The target is an AraC-type arabinose-binding/dimerisation domain-containing protein from Acidobacteriota, possibly just one domain of it.

Target sequence: MRSAAQSPFKVTHGAWGGLRPTELGERIQLRHLRGGASQACWLTMGAGSKVSTPGVAAECIVTVIEGRLTCLVLGNELQLLPTHHALIPPHVPFLLRAAGRTSATVLLHCSSTLPEWPELQAE

Starting nanobody, numbered sequentially along the chain: QVQLQESGGGLVQAGGSLRLSCKASGIISSIFSMTWYRQAPGKERELVALIYSKGNTRTVDSVKGRFTISRDNVQNTVYLEMNNLKPEDTAVYYCNALDRRRFRQYWGQGTQVTVSS

Co-folded model of the target and the binder:
């Protein structure tokens, strides 16, 4: 039996703001954190901005950190506030909008077994 | 606005085939995806197949190899070709369009598919 406790483990830590952003059109920034078993996206969305995704090949967890978020998914229109979440099945497209007149900060999580993080497209 | 009209449902014997159509009309330039769902009595609505505006498609495992989704861009129609139908495929089939720019979803009225043994 191989003991995981004997393997060297490295902790990676830092602030999301310290990661290099990718611009998705005007007023939308994406920051990626990729691990061996998981990945996450920190998504900063200016007021009224929208992103779309064809979904991912794994379950995707959407968590609102700040602001208000509207999510269109599987025939539902969800209104998400800070600390609220949505667990989205694999291969399901969804749309996100920073609702109202404020920006939104959204954390997206999924398994890192995906070949690529979901294709987010700004509108 | 986008309007969706399904057609092609009906009664068929197990092992048979049907082709469902979903014709989209209106302002469709920002449609991101079009999806077939189905709902059997007493069950939750489930995704069957989808096609993105760029043309790539996905189907769920339970119908993979039997159902094919495709699109005719001239007619603005999405098809669901259903082969080797089984009684468990019996459901109302719904077409859904997801509009990226307008941030809206649109549903058709549904078309009944009934597969007899």
């Amino acid at each position: 039996m191989r003991s995981a406790a004997q393997s060297p483990f490295k902790v990676t830590h830092g602030a999301w703001g310290g990661l290099r952003p990718t611009e998705l059109g005007e007023r939308i920034q994406l920051r990626h954190l990729r691990g061996g078993a998981s990945q996450a996206c920190w998504l900063t969305m200016g007021a009224g901005s929208k992103v779309s995704t064809p979904g991912v090949a794994a379950e995707c967890i959407v968590t609102v950190i700040e602001g208000r978020l509207t999510c269109l998914v599987l025939g539902n229109e969800l209104q998400l506030l800070p600390t609220h979440h949505a667990l989205i099945p694999p291969h399901v497209p969804f749309l996100l909008r920073a609702a109202g007149r404020t920006s939104a900060t959204v954390l997206l999580h999924c398994s890192s077994t995906l070949p690529e993080w979901p294709e987010l497209q700004a509108e | 606005q986008v309007q969706l009209q399904e057609s092609g449902g009906g009664l068929v014997q197990a092992g048979g085939s049907l082709r469902l159509s979903c014709k989209a009309s209106g302002i469709i330039s920002s449609i991101f995806s079009m999806t077939w769902y189905r709902q059997a009595p007493g069950k939750e609505r489930e995704l069957v197949a989808l096609i993105y505006s760029k043309g790539n498609t996905r189907t769920v495992d339970s119908v993979k190899g039997r159902f094919t989704i495709s699109r005719d861009n001239v007619q603005n129609t999405v098809y669901l070709e259903m082969n080797n139908l089984k009684p468990e495929d019996t459901a109302v089939y719904y077409c859904n369009a997801l509009d990226r720019r307008r941030f809206r979803q649109y549903w058709g009225q549904g078309t009944q598919v009934t597969v007899s043994s």

All structures and binding changes described here are computational predictions, not laboratory measurements.

Q: What happens with leucine in place of Arg100 and arginine in place of Phe103, both in the nanobody's CDR3?

A: Predicted binding is sharply reduced, and the variant cannot be placed reliably on the target. Arg100 makes a salt bridge to target Glu123 and a hydrogen bond to Gln121, both impossible for leucine. Phe103 rests against target Lys50, Thr70, Leu72, Leu95, Leu96 and Arg97, where another positive charge may be unwelcome. Either mutation could be responsible.

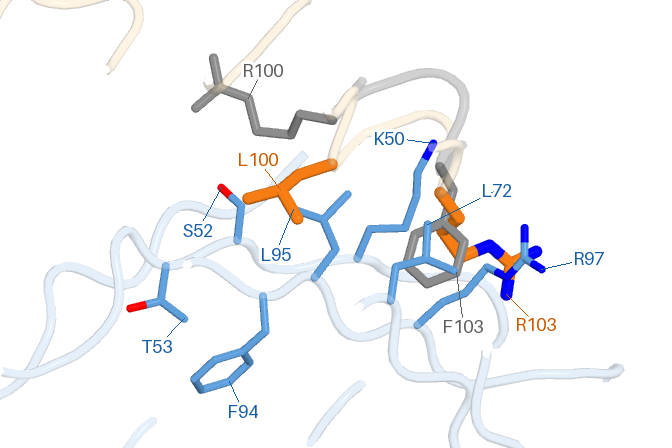
Leu100 and Arg103 overlaid on the starting pose near target Lys50, Leu72 and Arg97, with old side chains gray, new ones orange and target residues blue. Each close-up shows one of several predicted models, with close polar atoms joined by dashes; the discussion ignores those that don't recur across predictions.

Q: What about threonine in place of Lys54 in CDR2, with isoleucine in place of Asp99 in CDR3?

A: The calculation strongly disfavors the pair and finds no dependable binding position. Lys54 only grazes target Gln121, and Asp99 only grazes Leu95, so the contacts do not explain the loss.

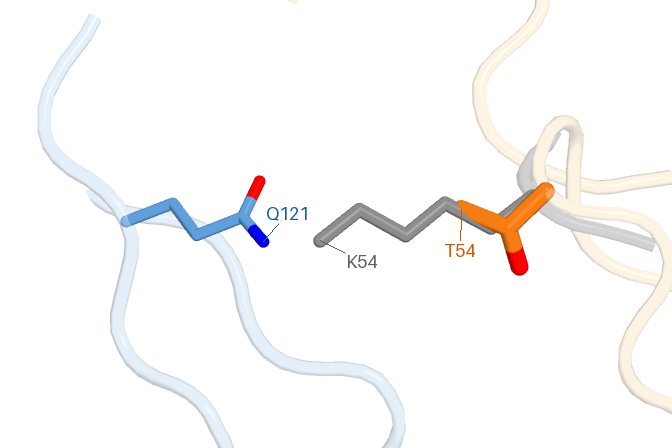
Threonine in place of Lys54, beside target Gln121.

Q: How does phenylalanine fare in place of Gln105, in CDR3?

A: Predicted binding is essentially unchanged. Gln105 hydrogen-bonds to the backbone of target Gly75 and Asn76, whereas the ring lies across Leu72, Val73, Gly75 and Asn76. The binder's Arg100 also loses contact with target Ser52. Broader packing seems to offset the lost bonds, and the starting design remains the current lead.

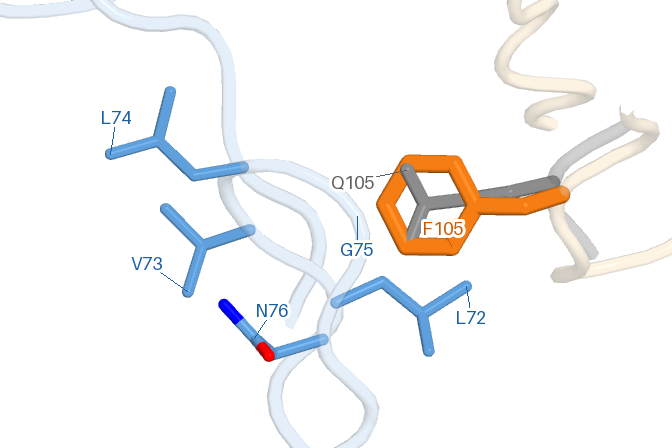
Phenylalanine in place of Gln105, near target Leu72 through Asn76.

Q: Suppose we put serine in place of Tyr52 in CDR2 and methionine in place of Phe103?

A: The modelled interaction gets weaker, and the pose becomes uncertain. Tyr52 touches target Pro54 and Pro93 and hydrogen-bonds to the Pro54 backbone, probably beyond serine's reach. Methionine is hydrophobic but lacks the flat face of Phe103. With two rings removed together, their effects cannot be separated.

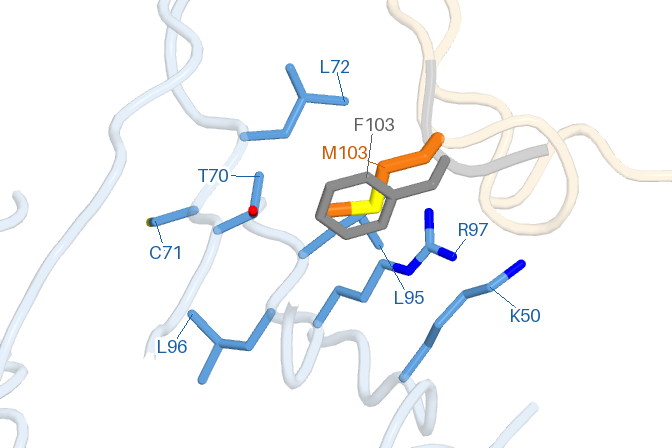
Methionine in place of Phe103, among target Lys50, Leu72, Leu95 and Arg97.

Q: What follows from isoleucine in place of both Leu98 and Phe103 in CDR3?

A: This is a far poorer predicted binder, with no settled pose. Leu98 sits against target Leu72 and Leu95, which Phe103 also touches. Isoleucine is nonpolar too, but branches closer to the backbone, suggesting that shape matters at one or both positions.

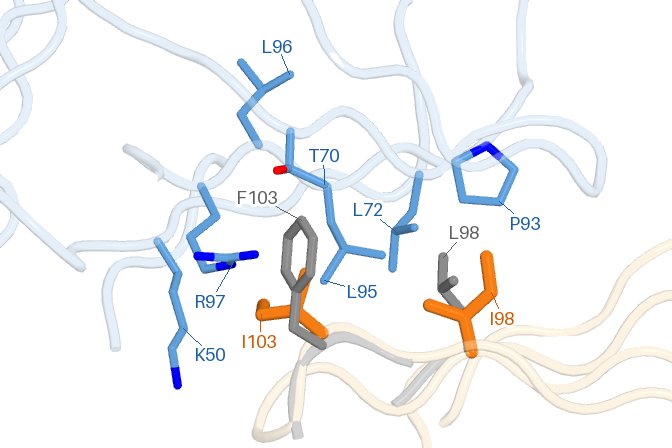
Isoleucines at binder positions 98 and 103, near target Leu72, Pro93 and Leu95.

Q: What is the effect of leucine in place of Arg58, in CDR2?

A: Predicted binding stays about level, so the current lead stands. Arg58 both touches and hydrogen-bonds to target His91, while leucine keeps only the packing. That hydrogen bond appears dispensable.

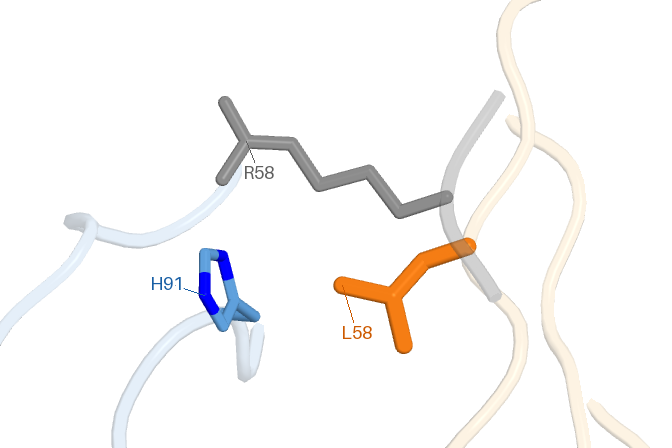
Leucine in place of Arg58, beside target His91.

Q: How about histidine in place of Arg100 and aspartate in place of Phe103?

A: The pair is predicted to impair binding severely, leaving no trustworthy pose. Histidine is shorter than arginine and mostly neutral, a poor substitute in the salt bridge to target Glu123. Aspartate might seem suited to target Lys50 and Arg97, but it offers little to the leucines that Phe103 covers. Either change could account for the result.

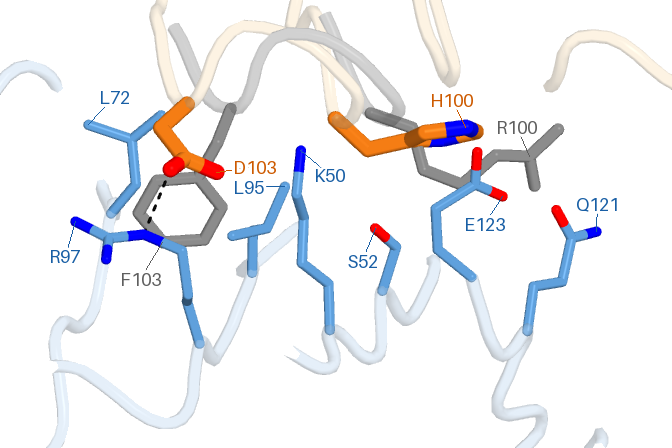
His100 and Asp103 of the binder, near target Lys50, Leu72, Arg97 and Glu123.

Q: What does glutamine do in place of Leu98?

A: The modelled interaction gets much weaker, and the binder's position is left in doubt. This lone mutation swaps the hydrocarbon resting on target Leu72 and Leu95 for a polar amide. Burying an amide without hydrogen-bond partners is costly, so this spot probably needs a nonpolar side chain.

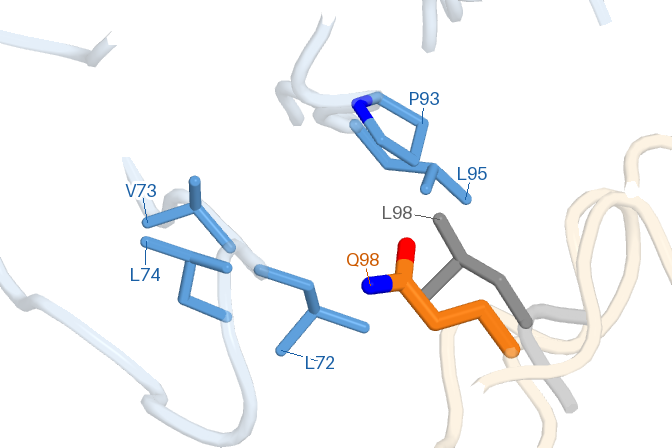
Glutamine in place of Leu98, near target Leu72, Pro93 and Leu95.

Q: What if CDR3 carries leucine in place of Phe103 and isoleucine in place of Arg104?

A: The variant is heavily disfavored by the calculation and has no reliable placement. Arg104 merely brushes target Leu72, whereas Phe103 spans the patch between target Lys50 and Arg97. Leucine may cover too little of it, although Arg104 could matter indirectly.

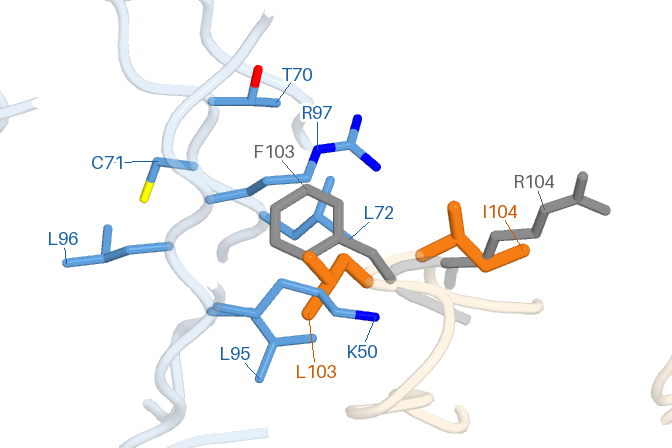
Leu103 and Ile104 overlaid on the starting pose, near target Thr70, Leu72 and Leu95.

Q: What comes of tyrosine in place of Phe32 in CDR1, with glutamate in place of Arg101 in CDR3?

A: Predicted binding hardly moves, and neither mutation is kept. Like Phe32, tyrosine touches target Ser52, Thr53, Pro54 and Pro93, but it gains a hydrogen bond to the Thr53 backbone and loses Leu95. Position 101 bonds to target Lys50 through its own backbone, so that link survives, though glutamate brings a like charge near target Glu123. Small gains and losses may cancel.

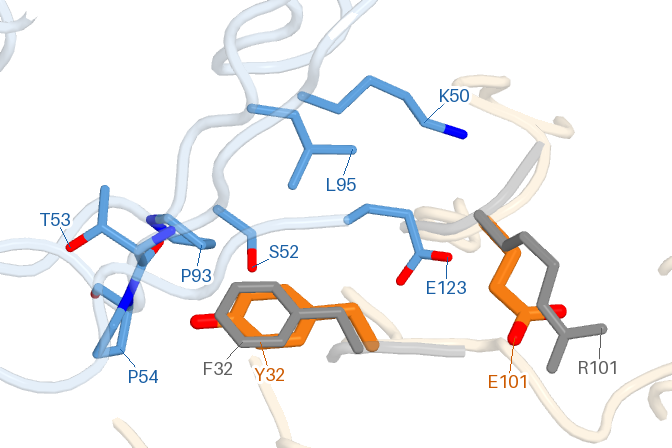
Tyr32 and Glu101 of the binder, near target Lys50, Thr53, Pro93 and Glu123.

Q: And lysine in place of Ser33, in CDR1?

A: Predicted binding drops steeply, and no convincing pose emerges. Ser33 makes only glancing contact with target Pro93, so there is little to lose directly. More likely, a long, charged side chain does not fit beside that proline.

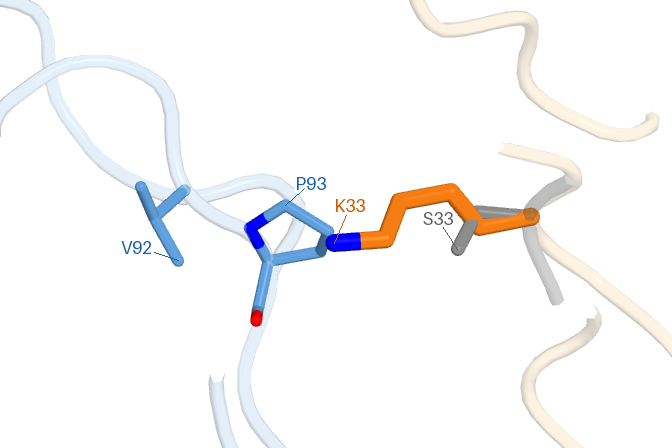
Lysine in place of Ser33, overlaid on the starting pose beside target Val92 and Pro93.

Q: How does the design respond to histidine in place of Phe103?

A: It becomes a poorer predicted binder with an uncertain pose, and here position 103 alone is responsible. Histidine keeps a flat ring, but a smaller and more polar one, which presumably suits target Leu72 and Leu95 less well.

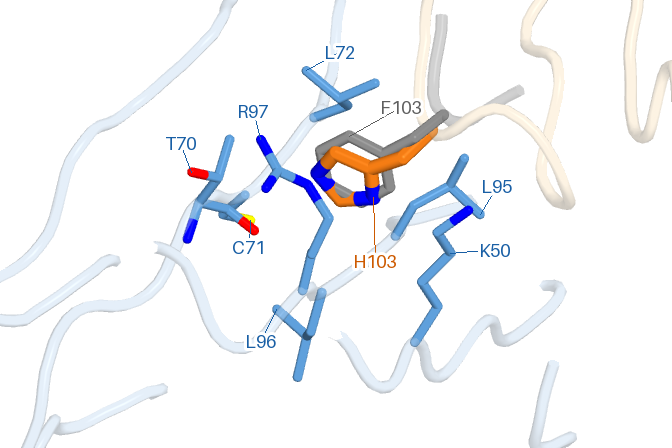
Histidine in place of Phe103, among target Lys50, Leu72, Leu95 and Arg97.

Q: What happens in CDR2 with threonine in place of Tyr52 and arginine in place of Asn56?

A: Predicted binding is improved, and this variant becomes the current lead. Threonine gives up tyrosine's hydrogen bond and only skims target Pro54 and Pro93, but the long Arg56 reaches Pro54, whereas Asn56 had no stable contact.

Elsewhere, the binder's Ser33 settles against target Pro93, its framework Tyr37 bonds to the backbone of target Leu74, and its Arg58 shifts its hydrogen bond from target His91 to the Pro90 backbone. The pair may let the binder seat differently, but neither mutation can be credited alone.

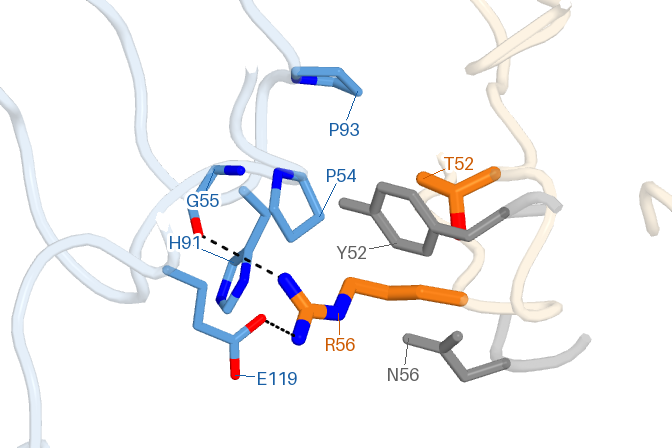
Thr52 and Arg56 of the binder, near target Pro54, His91 and Pro93.

Q: On this background, what about leucine in place of Phe32 and phenylalanine in place of Gln105?

A: The modelled interaction gets stronger, and both mutations join the current lead. The smaller Leu32 keeps target Thr53, Pro54 and Pro93 but releases Ser52 and Leu95. Phe105 again trades hydrogen bonds for packing along target Leu72, Val73, Gly75 and Asn76.

The binder's Arg56 now touches and hydrogen-bonds to target His91, while its Tyr37, Arg100 and Trp107 lose packing on target Leu74, Leu95 and Gly75, respectively. Phe105 made no difference in the starting design, so the gain could come from Leu32, the combination or the altered CDR2.

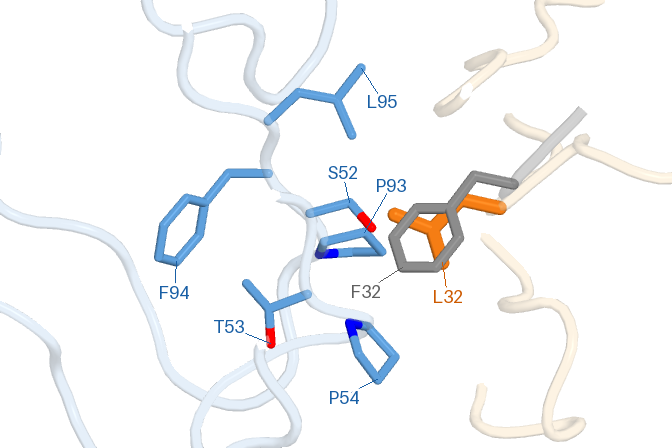
Leucine in place of Phe32, near target Thr53, Pro54 and Pro93.

Q: What results from asparagine in place of Leu32 and leucine in place of Phe103?

A: Predicted binding is greatly reduced, with no credible pose, so the current lead stays. Asparagine puts a polar group where Leu32 meets target Pro54 and Pro93, and leucine removes the ring beside target Leu72 and Leu95. Both plausibly hurt, though their shares are unknown.

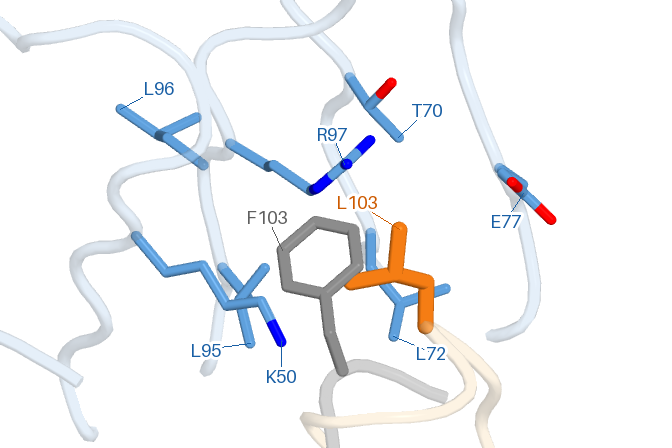
Leucine in place of Phe103, among target Lys50, Leu72, Leu95 and Arg97.

Q: How does leucine in place of Arg58 fare in the current lead?

A: The calculation favors it, and it is carried forward. Arg58 was bonded to the backbone of target Pro90, while leucine only lightly touches Pro90, His91 and Val92, so the contacts do not explain the gain. The same mutation was neutral earlier. Perhaps, with the binder's Arg56 now at target His91, a second arginine nearby adds crowding or repulsion.

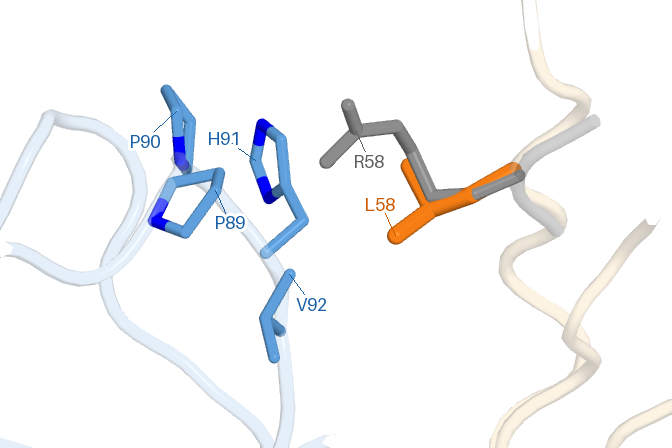
Leucine in place of Arg58, near target Pro90, His91 and Val92.

This variant is the best overall, a far better predicted binder than the start, with a confidently modelled interface. It carries Leu32, Thr52, Arg56, Leu58 and Phe105.

Final sequence: QVQLQESGGGLVQAGGSLRLSCKASGIISSILSMTWYRQAPGKERELVALITSKGRTLTVDSVKGRFTISRDNVQNTVYLEMNNLKPEDTAVYYCNALDRRRFRFYWGQGTQVTVSS

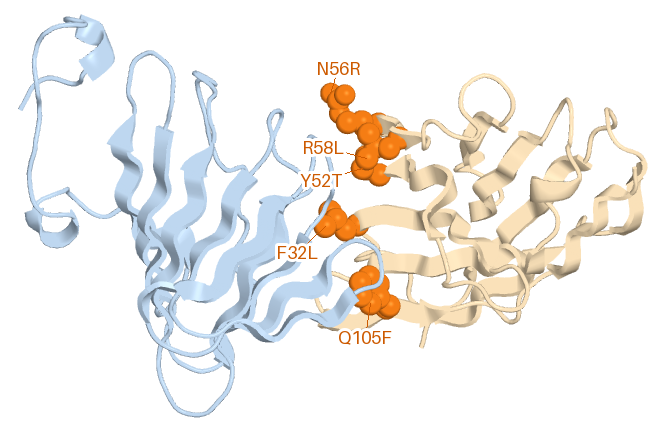
The final complex, with the target pale blue, the binder pale orange and the side chains that differ from the start as orange spheres.

Against this target, the predictions favor nonpolar cover for its Leu72 and Leu95, supplied by the binder's Leu98 and Phe103. Phe105 extends that cover toward target Gly75 and Asn76, though glutamine did about as well in the starting design. Around target Pro54 and Pro93, the favored combination is a compact, nonpolar Leu32, small residues at 33 and 52, and Leu50. Arg56 reaches target His91, and with it present, leucine is preferred to arginine at 58.

Polar links complete the modelled interface: the binder's Arg100 pairs with target Glu123, its Arg101 backbone with target Lys50, and its Tyr37 with the backbone of target Leu74 and Gly75. Arg100 looks worth keeping, although it was never changed alone.

The predictions argue against a polar residue at binder position 98, a long, charged one at 33, and replacing Phe103, since every variant lacking that phenylalanine was disfavored.